# Side-chain replacements in a nanobody against a HEPN domain protein

A surface that mixes amides and charged groups with aliphatic side chains poses an awkward problem. A binder gains by covering the hydrocarbon, but each polar group it buries gives up water and needs a new partner. The site studied here was such a surface, mostly helical, on a HEPN domain-containing protein from Candidatus Melainabacteria bacterium GWF2_37_15. Nothing was measured at the bench, and all structures and outcomes below were computed predictions.

Target sequence: MEDKEILINNWLLKSDESFEDAKINIDNNRLSNAQNRVYYAVFYAVSALAQKLGFITSKHNQLRAWFNREFVKTKQVDNRYSKIYTKLFDNRHKSDYTFSFKPTKQTIQEELKEAQEFIQVIKQLIINKGEQHE

Starting nanobody (VHH): QVQLVESGGGLVRTGGSLRLSCAASGSINLDYVFKWYRQAPGLQREWIATIGLLIKDTYASSVEGRFTGSRENEETVYLYLNNLEPEDTAVYYCEVRSLRSMRSYWGQGTQVTVSS

Residues were numbered sequentially along each chain, without an antibody numbering scheme. In the starting model, the binder's three CDR loops gathered around the target helix carrying Gln120, Lys123, Gln124, Ile127 and Asn128. A script chose the replacements, and each variant was compared with the parent sequence, meaning the best design up to that point.

## Leu99 to Val

Replacing Leu99 with Val in CDR3 was disfavored by the calculation. Leucine had rested against target Gln120, Lys123 and Gln124, with a backbone hydrogen bond to Lys123. The shorter valine lay against Lys123 and Ile127 and lacked that bond. Binder Met102 also lost contact with target Leu12 and Lys123, suggesting a looser fit of the loop.

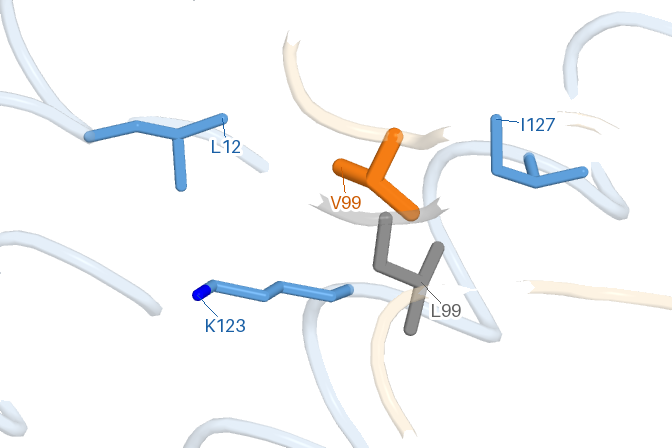
Leu99 to Val near target Leu12, Lys123 and Ile127, with the old binder overlaid on the new pose (old side chain gray, new one orange, target residues blue). In every panel, a dashed line is a polar contact in that particular model; only those that persist from model to model count as bonds in the text.

## Leu99 to Val and Arg100 to Asn

With Leu99 to Val and Arg100 to Asn together, the design ranked higher and became the parent sequence. This time valine kept leucine's packing against target Gln120, Lys123 and Gln124. Arg100 had only grazed Lys123, and asparagine was similarly peripheral. Since valine alone had ranked lower, the difference pointed to Asn100, perhaps because it removed a positive charge near the target lysine.

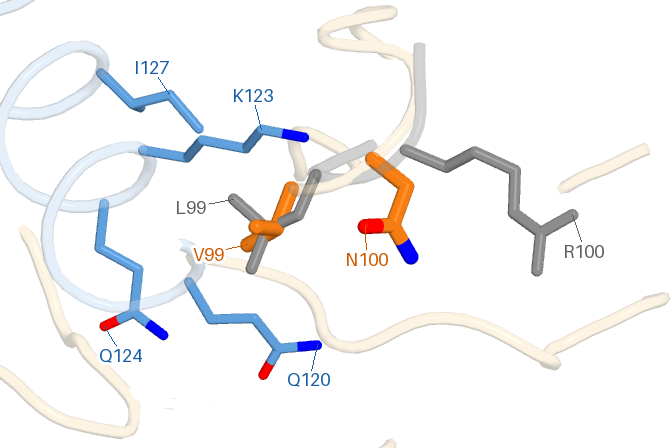
Leu99 to Val and Arg100 to Asn, with target Gln120, Lys123, Gln124 and Ile127.

## Leu53 to Ser

The modelled interaction got stronger when Leu53 in CDR2 became Ser, and the replacement was kept. Leucine had engaged target Gln124 only through its backbone. Serine preserved that hydrogen bond and added one from its hydroxyl, probably giving the glutamine amide a partner that hydrocarbon could not supply.

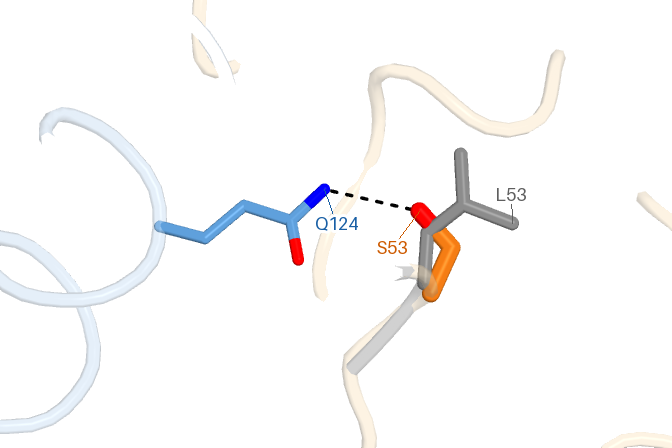
Leu53 to Ser beside target Gln124.

## Thr50 to Lys

Thr50 to Lys, in CDR2, ranked far lower. Threonine had packed against target Asn128 and hydrogen-bonded to it. Lysine abandoned Asn128 for the backbone of Gln124 and Ile127, while binder Lys35 lost its own bond to the Ile127 backbone. The new charge may have competed with Lys35 in a space poorly suited to a long side chain.

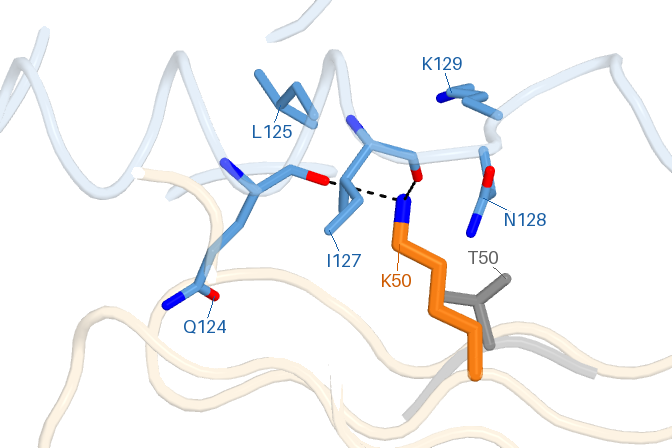
Thr50 to Lys among target Gln124, Leu125, Ile127, Asn128 and Lys129.

## Thr50 to Asn

The calculation disfavored Thr50 to Asn. Asparagine still touched target Asn128 but made no hydrogen bond to it, and binder Thr58 lost its bond to the same residue. Polarity alone was apparently insufficient, and the placement of threonine's hydroxyl seemed to matter.

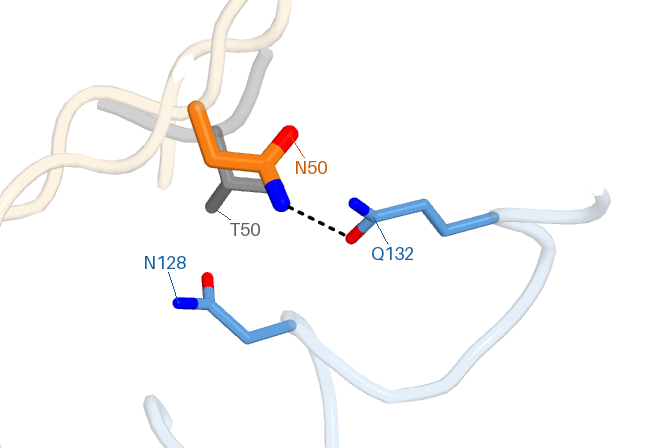
Thr50 to Asn with target Asn128 and Gln132.

## Leu54 to Tyr

Changing Leu54 to Tyr in CDR2 weakened the modelled interaction. Leucine had covered target Gln120, Val121 and Gln124. Tyrosine kept the backbone bond to Gln124, but its ring lay against Glu117 and Val121. Neighboring binder Ser53 lost its side-chain bond to Gln124, so the larger residue may have disturbed the loop's fit.

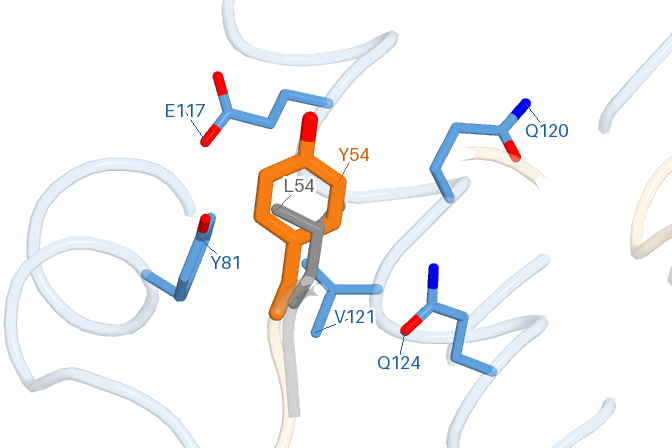
Leu54 to Tyr with target Tyr81, Glu117, Gln120, Val121 and Gln124.

## Gly52 to Ala

Gly52 to Ala in CDR2 was favored by the calculation and carried forward. Both residues only brushed target Gln124, but binder Ile55 now reached target Val77. Alanine restricts backbone freedom, so the benefit may have come indirectly from a steadier loop.

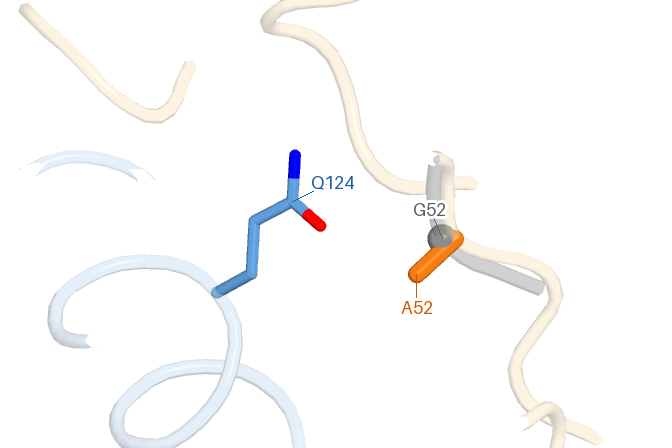
Gly52 to Ala near target Gln124.

## Asp31 to Ser and Leu54 to Phe

A variant combining Asp31 to Ser in CDR1 with Leu54 to Phe ranked lower. Position 31 stayed in marginal contact with target Gln120 and Gln124, and phenylalanine retained leucine's partners. As with tyrosine, however, binder Ser53 lost its side-chain bond to Gln124. That echo suggested a problem with the ring, although the two replacements were not separated.

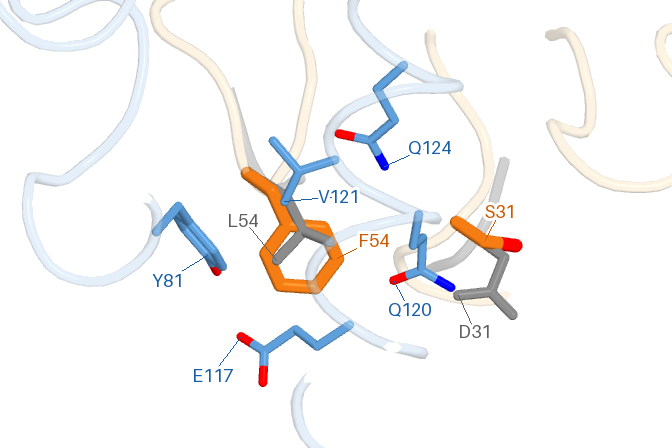
Leu54 to Phe and Asp31 to Ser, with target Tyr81, Glu117, Gln120, Val121 and Gln124.

## Ile55 to Tyr

Ile55 to Tyr, in CDR2, was strongly disfavored. Isoleucine had nestled among target Val77, Gln124, Leu125 and Asn128. With tyrosine, the model could not place the binder reliably, so no new contacts could be interpreted. A plausible reading was that the ring was too bulky for this partly aliphatic recess.

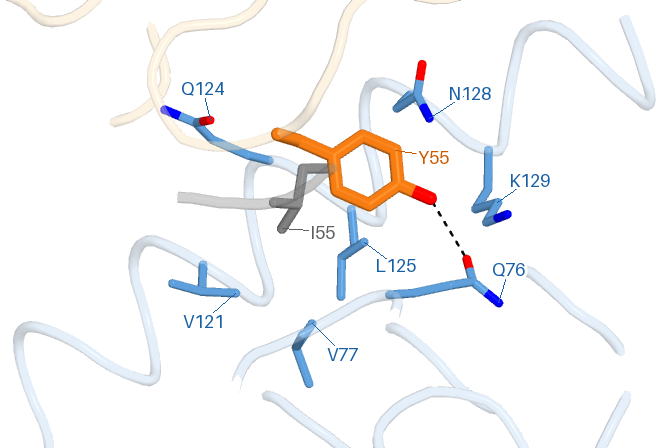
Ile55 to Tyr with target residues including Val77, Gln124, Leu125 and Asn128.

## Leu54 to Ile

The modelled interaction got much weaker with Leu54 to Ile. Isoleucine kept leucine's contacts with target Gln120, Val121 and Gln124 and even reached Tyr81, so the contacts did not explain the drop. It branches closer to the backbone than leucine, and the position may have been sensitive to exact shape.

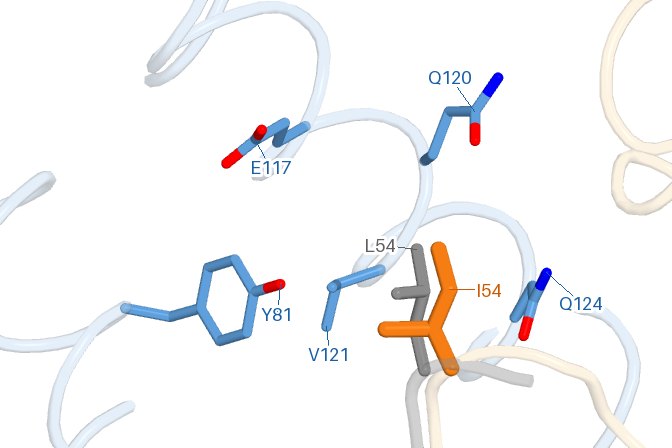
Leu54 to Ile with target Tyr81, Glu117, Gln120, Val121 and Gln124.

## Val99 to Trp

Val99 to Trp ranked below the parent sequence. Valine had sat against target Lys123, Gln124 and Ile127. Tryptophan left Gln124 and spread onto Glu5, Ile8, Leu12 and Ile126. Elsewhere, binder Ile55 came away from target Val77, and binder Met102 from Ile127. The wider footprint appeared to come at the expense of existing packing.

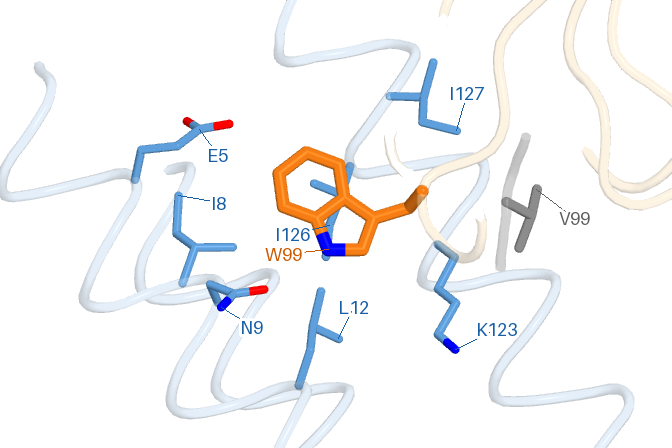
Val99 to Trp with target residues including Glu5, Ile8, Leu12, Lys123, Ile126 and Ile127.

## Ala52 to Gly and Ser98 to Tyr

Pairing Ala52 to Gly with Ser98 to Tyr in CDR3 gave a weaker modelled interaction. Before and after, these positions merely skimmed target Gln124 and Ile127, respectively. Binder Ile55 lost the Val77 contact that had arrived with alanine, and binder Val99 and Met102 lost some packing. This agreed with the earlier preference for Ala52 but left the effect of tyrosine unresolved.

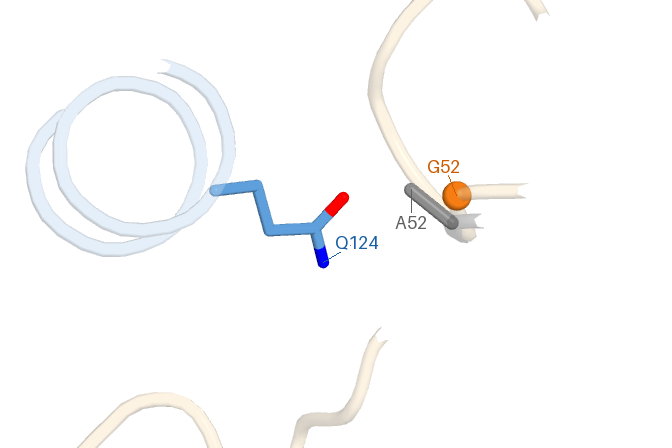
Ala52 to Gly near target Gln124.

## Leu30 to Gly

Leu30 to Gly, in CDR1, ranked higher and gave the next parent sequence. Leucine had hardly met target Gln124, and glycine made no lasting contact. Next door, binder Asp31 gained a hydrogen bond to Gln124, and binder Val99 regained Gln120, although Lys35 stopped packing against target Glu131. Less bulk or more backbone freedom may have let the aspartate reach its partner.

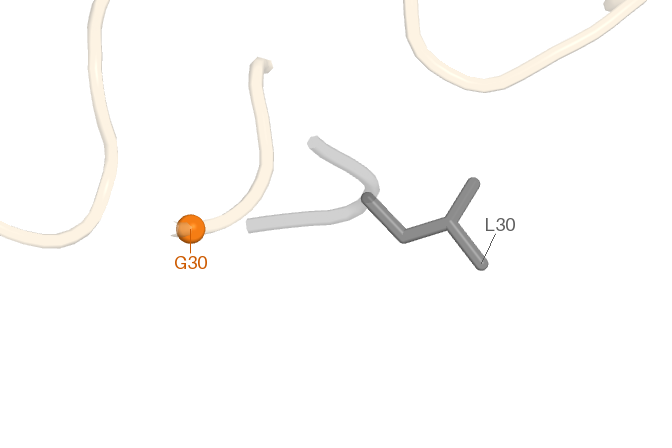
Leu30 to Gly, with the old binder overlaid on the new pose and no target residue close enough to be drawn.

## Asp31 to Ala and Thr58 to Ser

Asp31 to Ala together with Thr58 to Ser in CDR2 left the ranking essentially unchanged, and the parent sequence was retained. Serine preserved threonine's hydrogen bond to target Asn128, as its hydroxyl allowed. Alanine gave up the bond to Gln124, and binder Ile55 lost Val77. The Asp31 bond therefore looked dispensable, unless the two replacements offset each other.

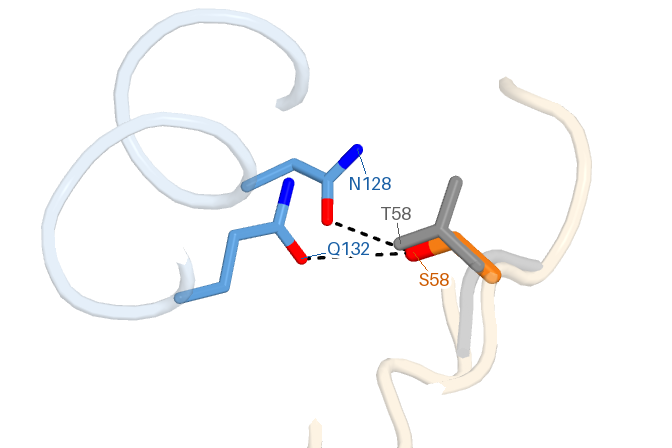
Thr58 to Ser with target Asn128 and Gln132.

## Val33 to Gln and Leu54 to Gln

The calculation strongly disfavored Val33 to Gln in CDR1 combined with Leu54 to Gln. Gln33 kept valine's packing on target Gln124 and Ile127 and bonded to the Gln124 backbone. Gln54 hydrogen-bonded to Gln124 through its side chain but retained only Val121 from leucine's packing. Binder Asp31 and the Ser53 backbone lost their bonds to Gln124. The new amides seemed to disrupt an established network, though neither could be blamed alone.

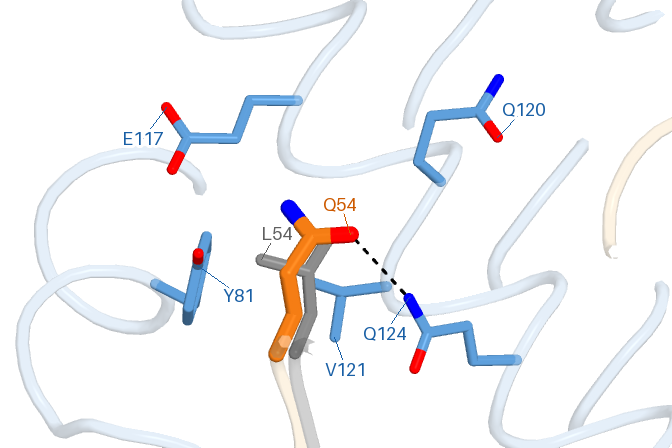
Leu54 to Gln with target Tyr81, Glu117, Gln120, Val121 and Gln124.

## Lys56 to Leu and Met102 to Gly

The design ranked lower with Lys56 to Leu in CDR2 and Met102 to Gly in CDR3. Leucine kept lysine's packing and backbone-to-backbone bond with target Gln76. Glycine gave up methionine's cover of Lys123, Ile126 and Ile127, and binder Glu95 came close to the like-charged target Glu131. Lost hydrophobic packing was a likely contributor, but neither replacement was tested alone.

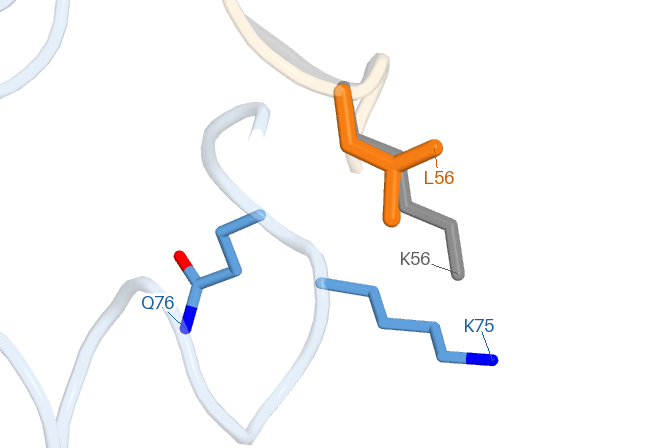
Lys56 to Leu beside target Lys75 and Gln76.

## Ser53 to Lys and Asn100 to Trp

Ser53 to Lys with Asn100 to Trp weakened the modelled interaction. Lysine lost serine's backbone and side-chain bonds to target Gln124. Asn100 had by then formed a hydrogen bond to Gln120, whereas tryptophan only skirted Gln116 and Gln120. Binder Asp31 also lost its bond to Gln124. Either large residue could have contributed by displacing a small polar partner.

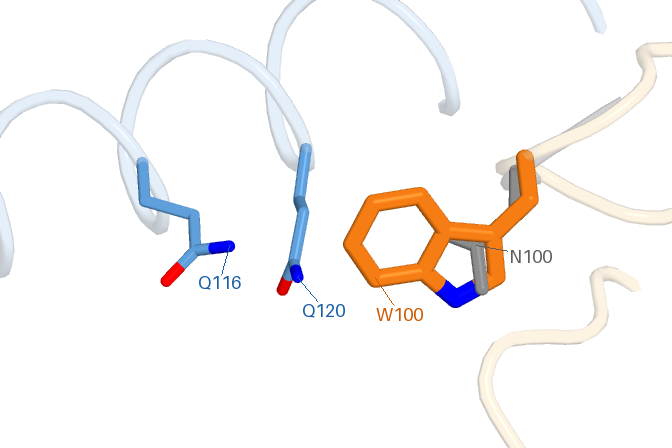
Asn100 to Trp near target Gln116 and Gln120.

## Val33 to Phe

For Val33 to Phe, the ranking fell sharply. The ring kept valine's contacts with target Gln124 and Ile127 and extended to Asn128. Binder Thr50 lost its packing on Asn128, while Asp31 and the Ser53 backbone lost their bonds to Gln124. The same bonds had disappeared in the Gln33 variant, suggesting little room for anything larger than valine.

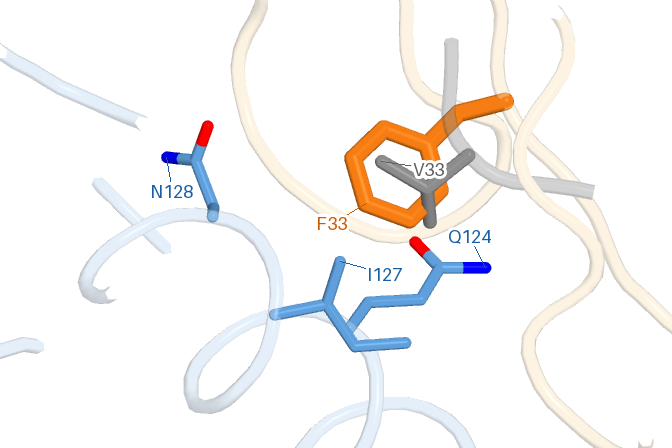
Val33 to Phe with target Gln124, Ile127 and Asn128.

## The resulting design

The best design carried Leu30 to Gly, Gly52 to Ala, Leu53 to Ser, Leu99 to Val and Arg100 to Asn. It ranked far above the starting nanobody, and its interface was predicted with confidence.

Final sequence: QVQLVESGGGLVRTGGSLRLSCAASGSINGDYVFKWYRQAPGLQREWIATIASLIKDTYASSVEGRFTGSRENEETVYLYLNNLEPEDTAVYYCEVRSVNSMRSYWGQGTQVTVSS

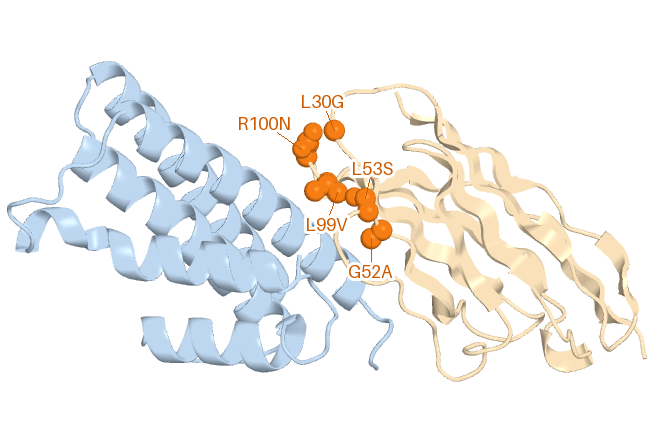
The whole final complex, with the target pale blue, the binder pale orange and side chains that differ from the start as orange spheres.

## What this target wants from a binder

The predictions favored small polar partners for the target's amides. Target Gln124 was the hub, bonded by binder Ser53, the backbone of positions 53 and 54, and the possibly dispensable Asp31. Target Asn128 was met by hydroxyls from binder Thr50 and from Thr or Ser at 58, and target Gln120 by binder Asn100.

Around these bonds, the models favored closely fitted aliphatic residues on the binder: Val33 on target Gln124 and Ile127, Leu54 on Val121, and Ile55 against Val77 and Leu125. Binder Val99, favored only together with Asn100, joined Met102 in covering the region from target Gln120 to Ile127. Gly30 and Ala52 seemed to help by positioning their neighbors.

The calculations argued against aromatic rings at binder positions 33, 54, 55 and 99, against Lys or Asn at 50, and even against Ile at 54. Extra contacts were generally not favored when they displaced the existing fit around target Gln124 and Asn128.